# Reading a nanobody interface, side chain by side chain

The target is an HTH cro/C1-type domain-containing protein from Bifidobacterium: MIKQTKLDEQSIAIADAVKAEAARVGVSGKRLAQDIGRDRNYIYERFRYEKPFDTNDLSIIAKSLGISLESLFQSATFGQQIHRAFAPTQVRAA

The starting nanobody: QVQLVESGGGLVQVGGSLRLSCVVSGSIDFLGLVGWYRQAPGKRREMVADILNLGSTDYAGSVKGRFTISRDNAKKTSYLQMNNVKPEDTGVYYCRLTQFGSYWGQGTQVTVSS

Backbone model:
Amino acid sequence: MIKQTKLDEQSIAIADAVKAEAARVGVSGKRLAQDIGRDRNYIYERFRYEKPFDTNDLSIIAKSLGISLESLFQSATFGQQIHRAFAPTQVRAA
Amino acid sequence: QVQLVESGGGLVQVGGSLRLSCVVSGSIDFLGLVGWYRQAPGKRREMVADILNLGSTDYAGSVKGRFTISRDNAKKTSYLQMNNVKPEDTGVYYCRLTQFGSYWGQGTQVTVSS
Repeated sequence: MIKQTKLDEQSIAIADAVKAEAARVGVSGKRLAQDIGRDRNYIYERFRYEKPFDTNDLSIIAKSLGISLESLFQSATFGQQIHRAFAPTQVRAA
Repeated sequence: QVQLVESGGGLVQVGGSLRLSCVVSGSIDFLGLVGWYRQAPGKRREMVADILNLGSTDYAGSVKGRFTISRDNAKKTSYLQMNNVKPEDTGVYYCRLTQFGSYWGQGTQVTVSS
């Protein structure tokens, strides 16, 4: 059995978007877990990039945070674009 | 425009109860974190309770077990049920909606008398 030790780039971006949107409303991972019916370790494993959020997770997280699932994905895409734009090899003019 | 309006404040005797309401109106969905804060004369505004869209709550230690926050998303309204009130609960109570920034009401006065 091969253990997966690294999340792919998209899963990391989605986890970062969840963190960012929770932070925007001042909600800790513990509070988010409580609101969606998960234990806190479930959320923090994903925040540490140890496991991915699945689509059911993202759907109920979006409801909890008062955003659409589309907005959550747009947040993930925007974060990747910003990160790439300011990387040493990918600096872009605005 | 977005407007938060608190109501239900007033004079209440020590050990009594009071229910505050916060109605959100305008071109915004009633989503995100709703909080109640209070400010006594000469003191900083402090968090009292807040509630997430799906009902998860948090309370300041000084009010835990005495106050209950709730929300009715269909009515765009949050409630703060204040039971067994104490003199230190006196202050102006503010409603806050955090959703891509913060929106505040103008406040409602609560005065606890003996």

The site is largely helical. The nanobody's CDR2 lies against target Val27, Arg31, Gln34, Asp35, Lys63 and Ser64. CDR3 meets target Arg24, Val25 and Ile67, while CDR1 touches target Gly66.

Residues are the nanobody's unless assigned to the target, and numbering is sequential along each chain. Every structure and outcome here is a computed prediction, untested by experiment. Each variant is compared with the reference, the best design so far.

## T98Y

Problem: Would T98Y make a stronger or a weaker candidate for binding?

Solution: Much weaker, the prediction says. Thr98 in CDR3 rests against target Val25, but with tyrosine the complex cannot be modelled reliably. The rigid ring may fit this spot poorly.

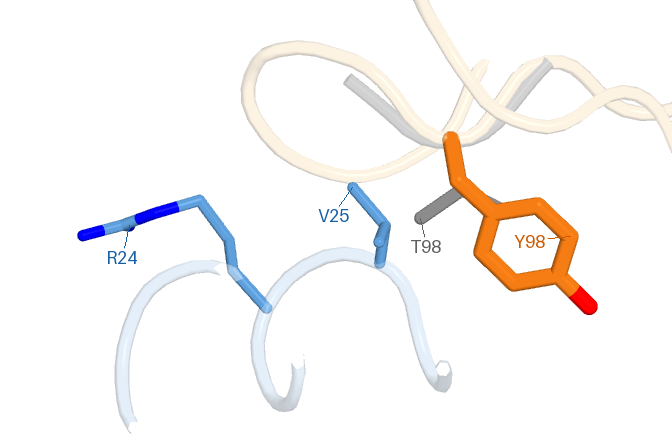
T98Y overlaid on the reference pose near target Arg24 and Val25, with the old side chain gray, the new one orange and target residues blue. In every panel, a dashed line is a polar contact in that particular model; the text goes by what most predictions agree on, which may be fewer bonds.

## D50Y/L54F

Problem: Would D50Y/L54F tighten or loosen the grip on the target?

Solution: Loosen it greatly, as modelled. In the reference, Asp50 forms a salt bridge with target Arg31, and Leu54 lies against target Asp35, Lys63 and Ser64. The variant has no dependable pose. Lost charge pairing or added bulk in CDR2 could be responsible.

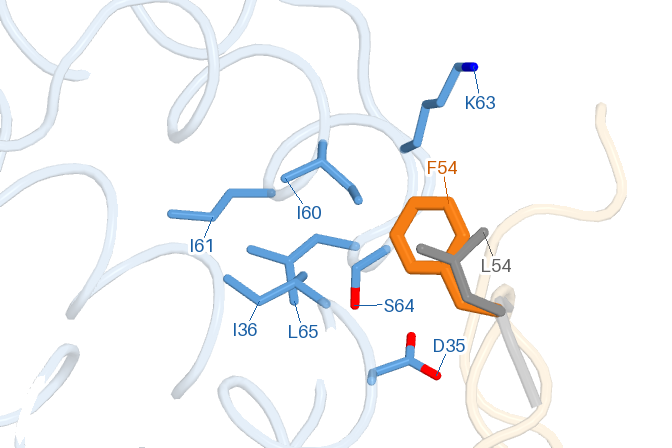
L54F overlaid on the reference pose near target Asp35, Lys63 and Ser64.

## T98I

Problem: How would you characterise the impact of T98I on the bound state?

Solution: It is predicted to be strongly destabilised. Isoleucine looks a natural partner for target Val25, yet no convincing arrangement emerges. Threonine is also branched, so its hydroxyl or smaller size may be what matters.

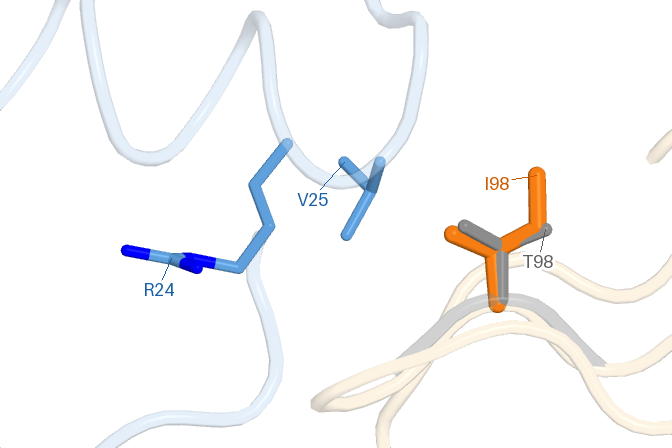
T98I overlaid on the reference pose beside target Arg24 and Val25.

## F100R

Problem: Characterise the effect of F100R on binding.

Solution: Favourable: predicted binding improves, and this becomes the reference. Phe100 leans on target Arg24 and Ile67. Arg100 keeps the Ile67 contact, forms a salt bridge with target Glu21 and hydrogen-bonds to the target's Ser71 backbone. These gains apparently outweigh having target Arg24's positive charge nearby. Elsewhere, Phe30 replaces Leu31 against target Gly66, and Leu54 reaches target Ile36.

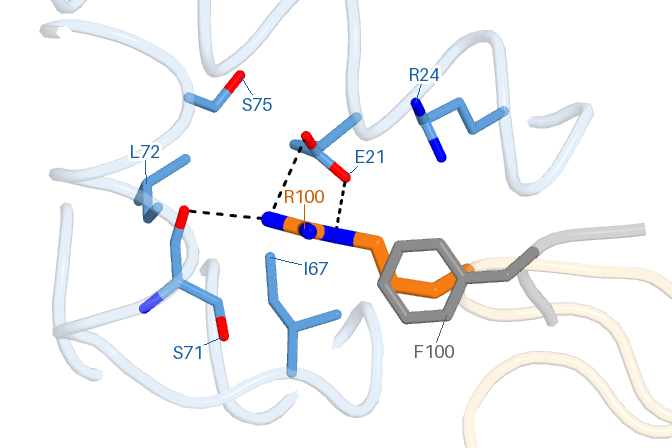
F100R among target Glu21, Arg24, Ile67 and Ser71.

## T98Q

Problem: Would T98Q make a stronger or a weaker candidate?

Solution: Neither; its predicted binding seems equivalent, so Thr98 stays. Glutamine preserves the contact with target Val25 and adds a hydrogen bond to its backbone. That bond may only repay the cost of immobilising a longer side chain.

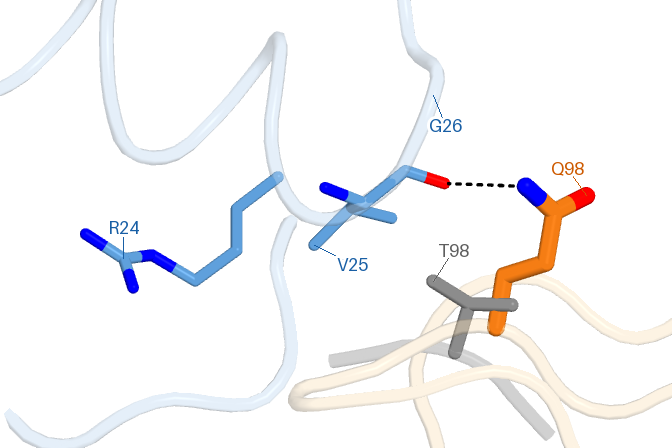
T98Q beside target Arg24, Val25 and Gly26.

## L52Y

Problem: Would L52Y tighten or loosen the grip?

Solution: Loosen it sharply, by prediction. Leu52 in CDR2 nestles among target Val27, Arg31 and Asp35. Tyrosine leaves the binding position uncertain, perhaps because a broad ring cannot occupy leucine's space.

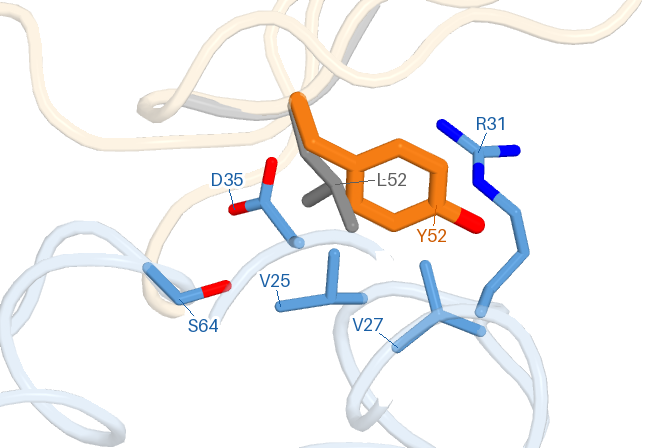
L52Y overlaid on the reference pose near target Val27, Arg31 and Asp35.

## T98Y/Q99R

Problem: What impact does T98Y/Q99R have on the bound state?

Solution: The modelled complex is severely destabilised. The reference has Thr98 against target Val25 and Gln99 hydrogen-bonded to the target's Gly66 backbone, whereas the variant finds no reliable placement. Tyrosine's earlier showing makes it a suspect, though this pair cannot separate the changes.

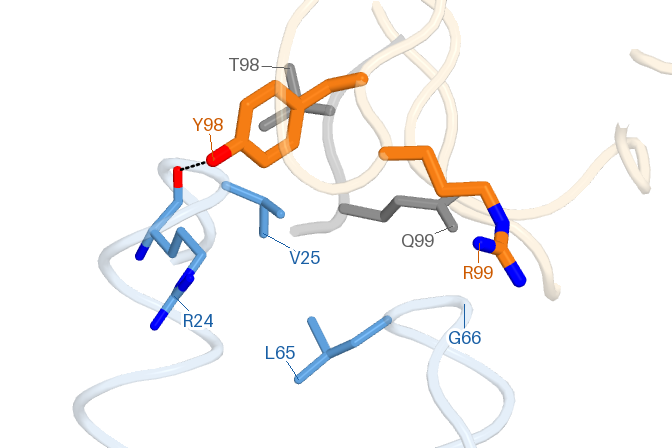
T98Y/Q99R near target Arg24, Val25 and Gly66.

## T98G/R100A

Problem: Characterise the effect of T98G/R100A on binding.

Solution: Very unfavourable: expected binding suffers badly. The changes remove the side chains that meet target Val25, Glu21, Ile67 and Ser71, and no trustworthy pose remains. CDR3 probably has too little left to hold on with.

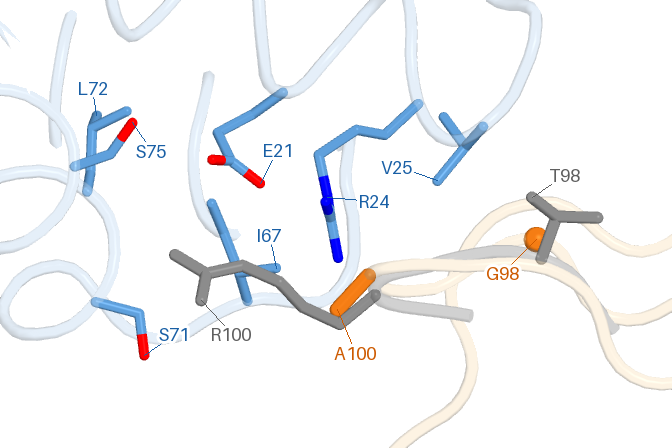
T98G/R100A near target Glu21, Val25, Ile67 and Ser71.

## T57L

Problem: Would T57L make a stronger or a weaker candidate?

Solution: Neither, it seems from the prediction, so Thr57 stays. Both side chains only graze target Arg31. Ser56 gains contact with that arginine as Leu52 loses it, and Ser56 gives up a hydrogen bond to target Asp35. Position 57 appears peripheral.

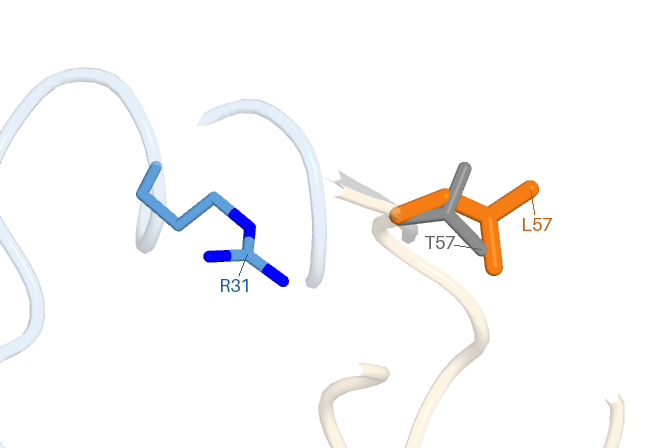
T57L beside target Arg31.

## T98I with Arg100 present

Problem: Would T98I tighten or loosen the current reference's grip?

Solution: Loosen it considerably, as computed. Ile98 touches target Val25 as threonine does, but Leu33 loses its contact there, and Ser56 loses a hydrogen bond to target Asp35. Leu31 also replaces Phe30 against target Gly66. Keeping a local contact may come at the expense of the wider fit.

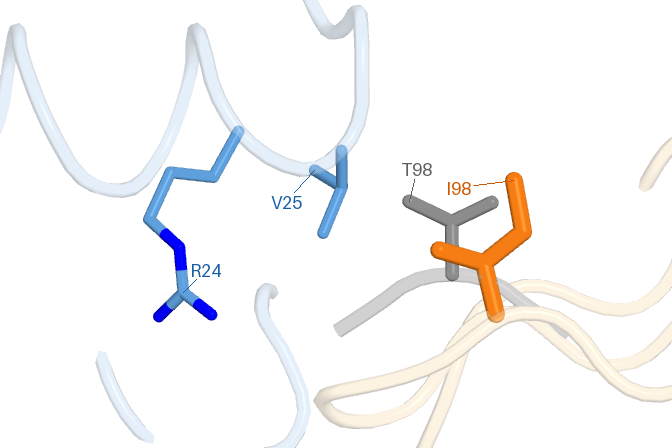
T98I beside target Arg24 and Val25.

## R100A

Problem: How does R100A affect the bound state?

Solution: It is greatly destabilised in the model. Alanine merely brushes target Arg24, giving up the contacts with target Glu21, Ile67 and Ser71. This single change supports Arg100 as an anchor: relieving the repulsion from target Arg24 apparently cannot compensate.

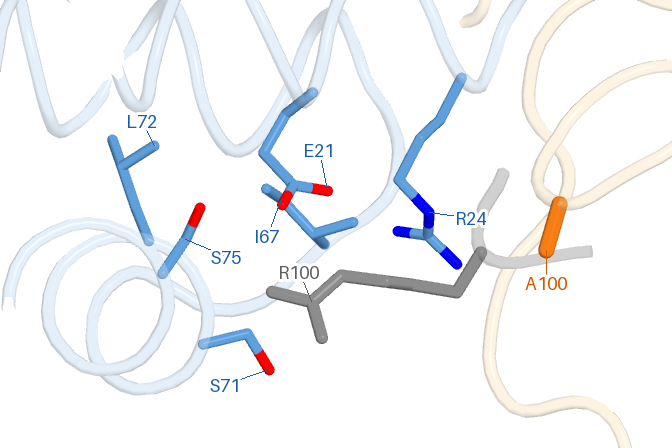
R100A among target Glu21, Arg24, Ile67 and Ser71.

## F30S/T98R

Problem: Characterise the effect of F30S/T98R on binding.

Solution: Favourable: computed binding improves, and both changes enter the reference. In CDR1, Phe30's packing against target Gly66 gives way to a hydrogen bond from Ser30 to that backbone. Arg98 retains threonine's contact with target Val25 and bonds to its backbone too. Polar groups plausibly suit these accessible backbone atoms, but neither change can be credited alone.

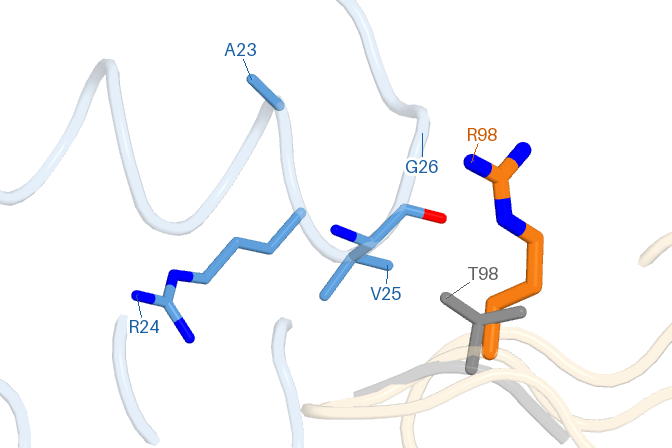
T98R beside target Arg24, Val25 and Gly26.

## L52N/R98F

Problem: Would L52N/R98F make a stronger or a weaker candidate?

Solution: Far weaker, predictions suggest, with no well-defined complex. Asparagine replaces the hydrophobic Leu52 against target Val27 and Asp35, while phenylalanine cannot reproduce Arg98's hydrogen bond to target Val25. Either loss could matter.

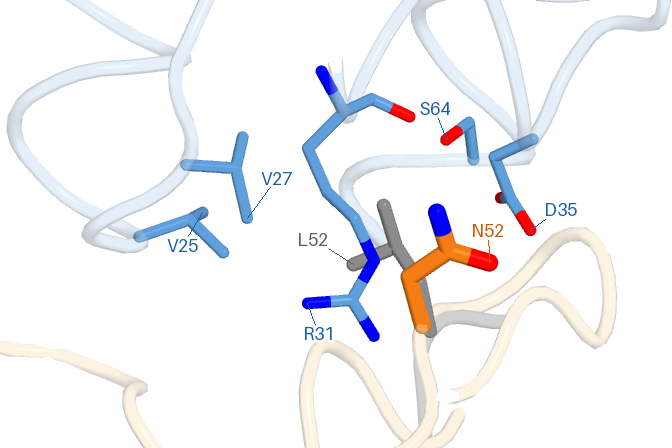
L52N overlaid on the reference pose near target Val27, Arg31 and Asp35.

## N53L/L54V

Problem: Would N53L/L54V tighten or loosen the grip?

Solution: The predicted grip loosens drastically. In the reference, Asn53 hydrogen-bonds to the target's Lys63 backbone, and Leu54 fits against target Asp35, Ile36, Ile60 and Ser64. The variant cannot be placed with confidence. Leucine may crowd position 53, or valine may fall short of the isoleucines.

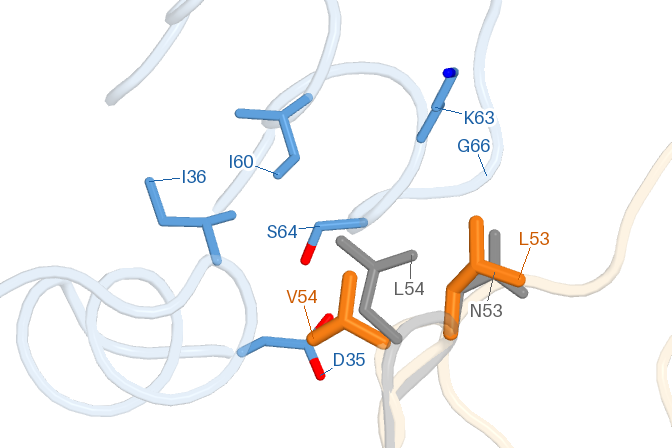
N53L/L54V overlaid on the reference pose near target Ile36, Ile60, Lys63 and Ser64.

## G55A

Problem: What impact does G55A have on the bound state?

Solution: It is destabilised, according to the model. Both residues make a backbone hydrogen bond to target Asp35, so the contacts offer no explanation. Perhaps this part of CDR2 needs a backbone shape that glycine adopts more easily.

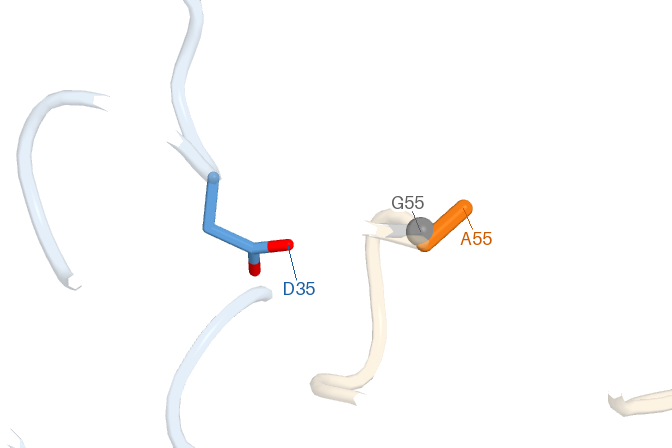
G55A beside target Asp35.

## Q99R

Problem: Characterise the effect of Q99R on binding.

Solution: Unfavourable: predicted binding suffers. Arginine keeps glutamine's hydrogen bond to the target's Gly66 backbone but no longer packs against that residue, and Ser30 loses its bond there. The shorter, neutral glutamine seems to fit better.

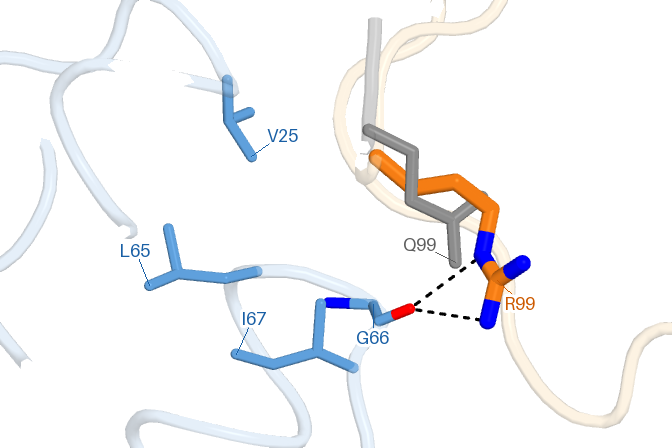
Q99R beside target Leu65, Gly66 and Ile67.

## N53G

Problem: Would N53G make a stronger or a weaker candidate?

Solution: Stronger, as predicted, and it becomes the reference. Asn53 touches target Lys63 and Ser64 and bonds to the Lys63 backbone. Gly53 instead makes a backbone-to-backbone hydrogen bond with target Ser64, which Leu52 now also touches. Removing the side chain may let CDR2 settle closer. The gain comes despite losing Ser30's bond and Gln99's packing at target Gly66.

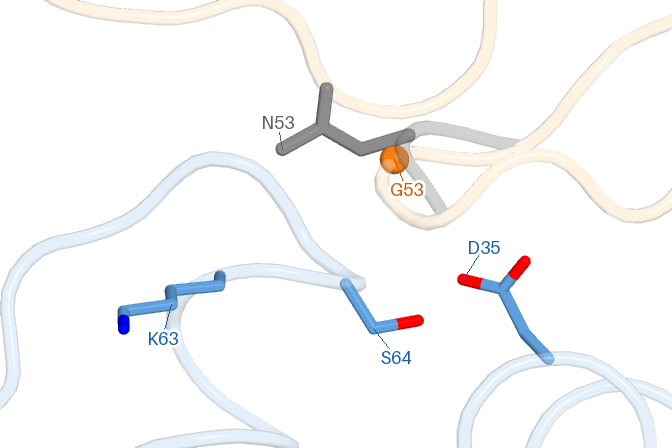
N53G near target Asp35, Lys63 and Ser64.

## L52F

Problem: Would L52F tighten or loosen the grip?

Solution: Loosen it greatly, the modelling indicates. Leu52 now sits among target Val27, Arg31, Asp35 and Ser64, and phenylalanine yields no credible pose. Taken with the tyrosine variant, this suggests that shape matters and hydrophobicity alone is insufficient.

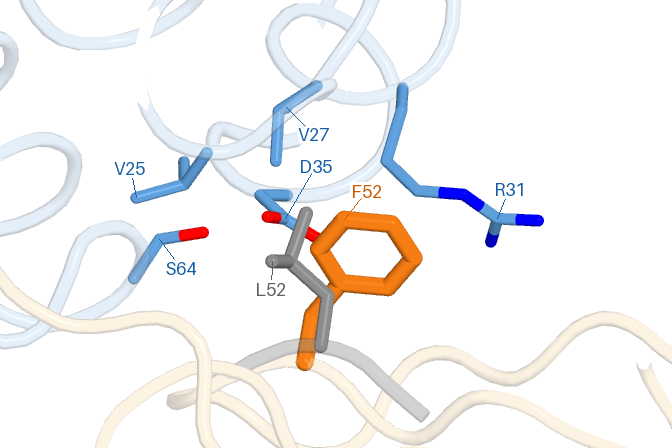
L52F overlaid on the reference pose near target Val27, Arg31, Asp35 and Ser64.

## S56R

Problem: How would you characterise the impact of S56R on the bound state?

Solution: It is expected to be destabilised. Ser56 hydrogen-bonds to target Arg31 and Asp35 through both backbone and side chain. Arginine keeps the backbone bonds and the packing on target Gln34 and Asp35, but loses the side-chain bonds, while Leu52 parts from target Ser64. A small hydroxyl seems better suited here than a long, positive side chain.

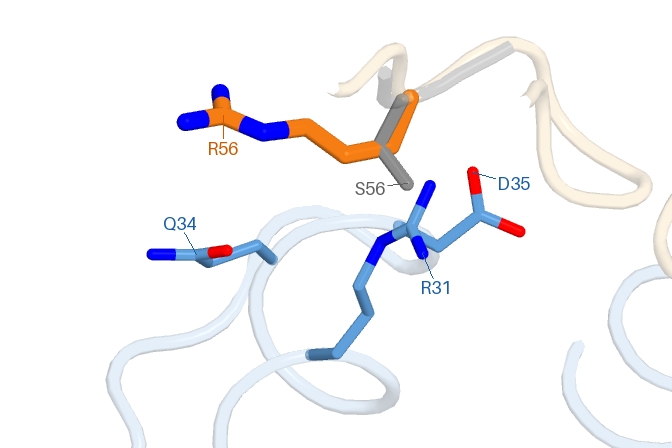
S56R among target Arg31, Gln34 and Asp35.

## What the target wants

The best design carries F30S/N53G/T98R/F100R: QVQLVESGGGLVQVGGSLRLSCVVSGSIDSLGLVGWYRQAPGKRREMVADILGLGSTDYAGSVKGRFTISRDNAKKTSYLQMNNVKPEDTGVYYCRLRQRGSYWGQGTQVTVSS

Its predicted binding is far better than the starting design's, and its interface is modelled with confidence.

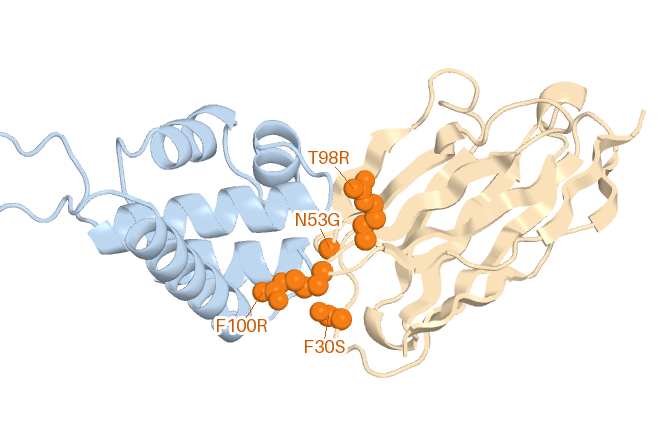
The final complex, with the target pale blue, the nanobody pale orange and side chains that differ from the start as orange spheres.

In CDR2, the predictions favor a compact fit around target Arg31, Asp35 and Ser64. Leu52 and Leu54 supply aliphatic packing, glycines at 53 and 55 offer backbone hydrogen bonds, and Ser56 adds a small hydroxyl. Asp50 pairs with target Arg31, although it is never changed alone.

In CDR3, they favor polar side chains with reach: Arg100 for target Glu21 and Ser71, Gln99 for the target's Gly66 backbone, and Arg98 for the target's Val25 backbone. Arg98's benefit is seen only together with Ser30, whose own hydrogen bond does not persist.

The predictions discourage aromatic rings at 52, tyrosine or isoleucine at 98, alanine at 55 or 100, and arginine at 56 or 99. Positive charge appears most clearly useful where it reaches target Glu21.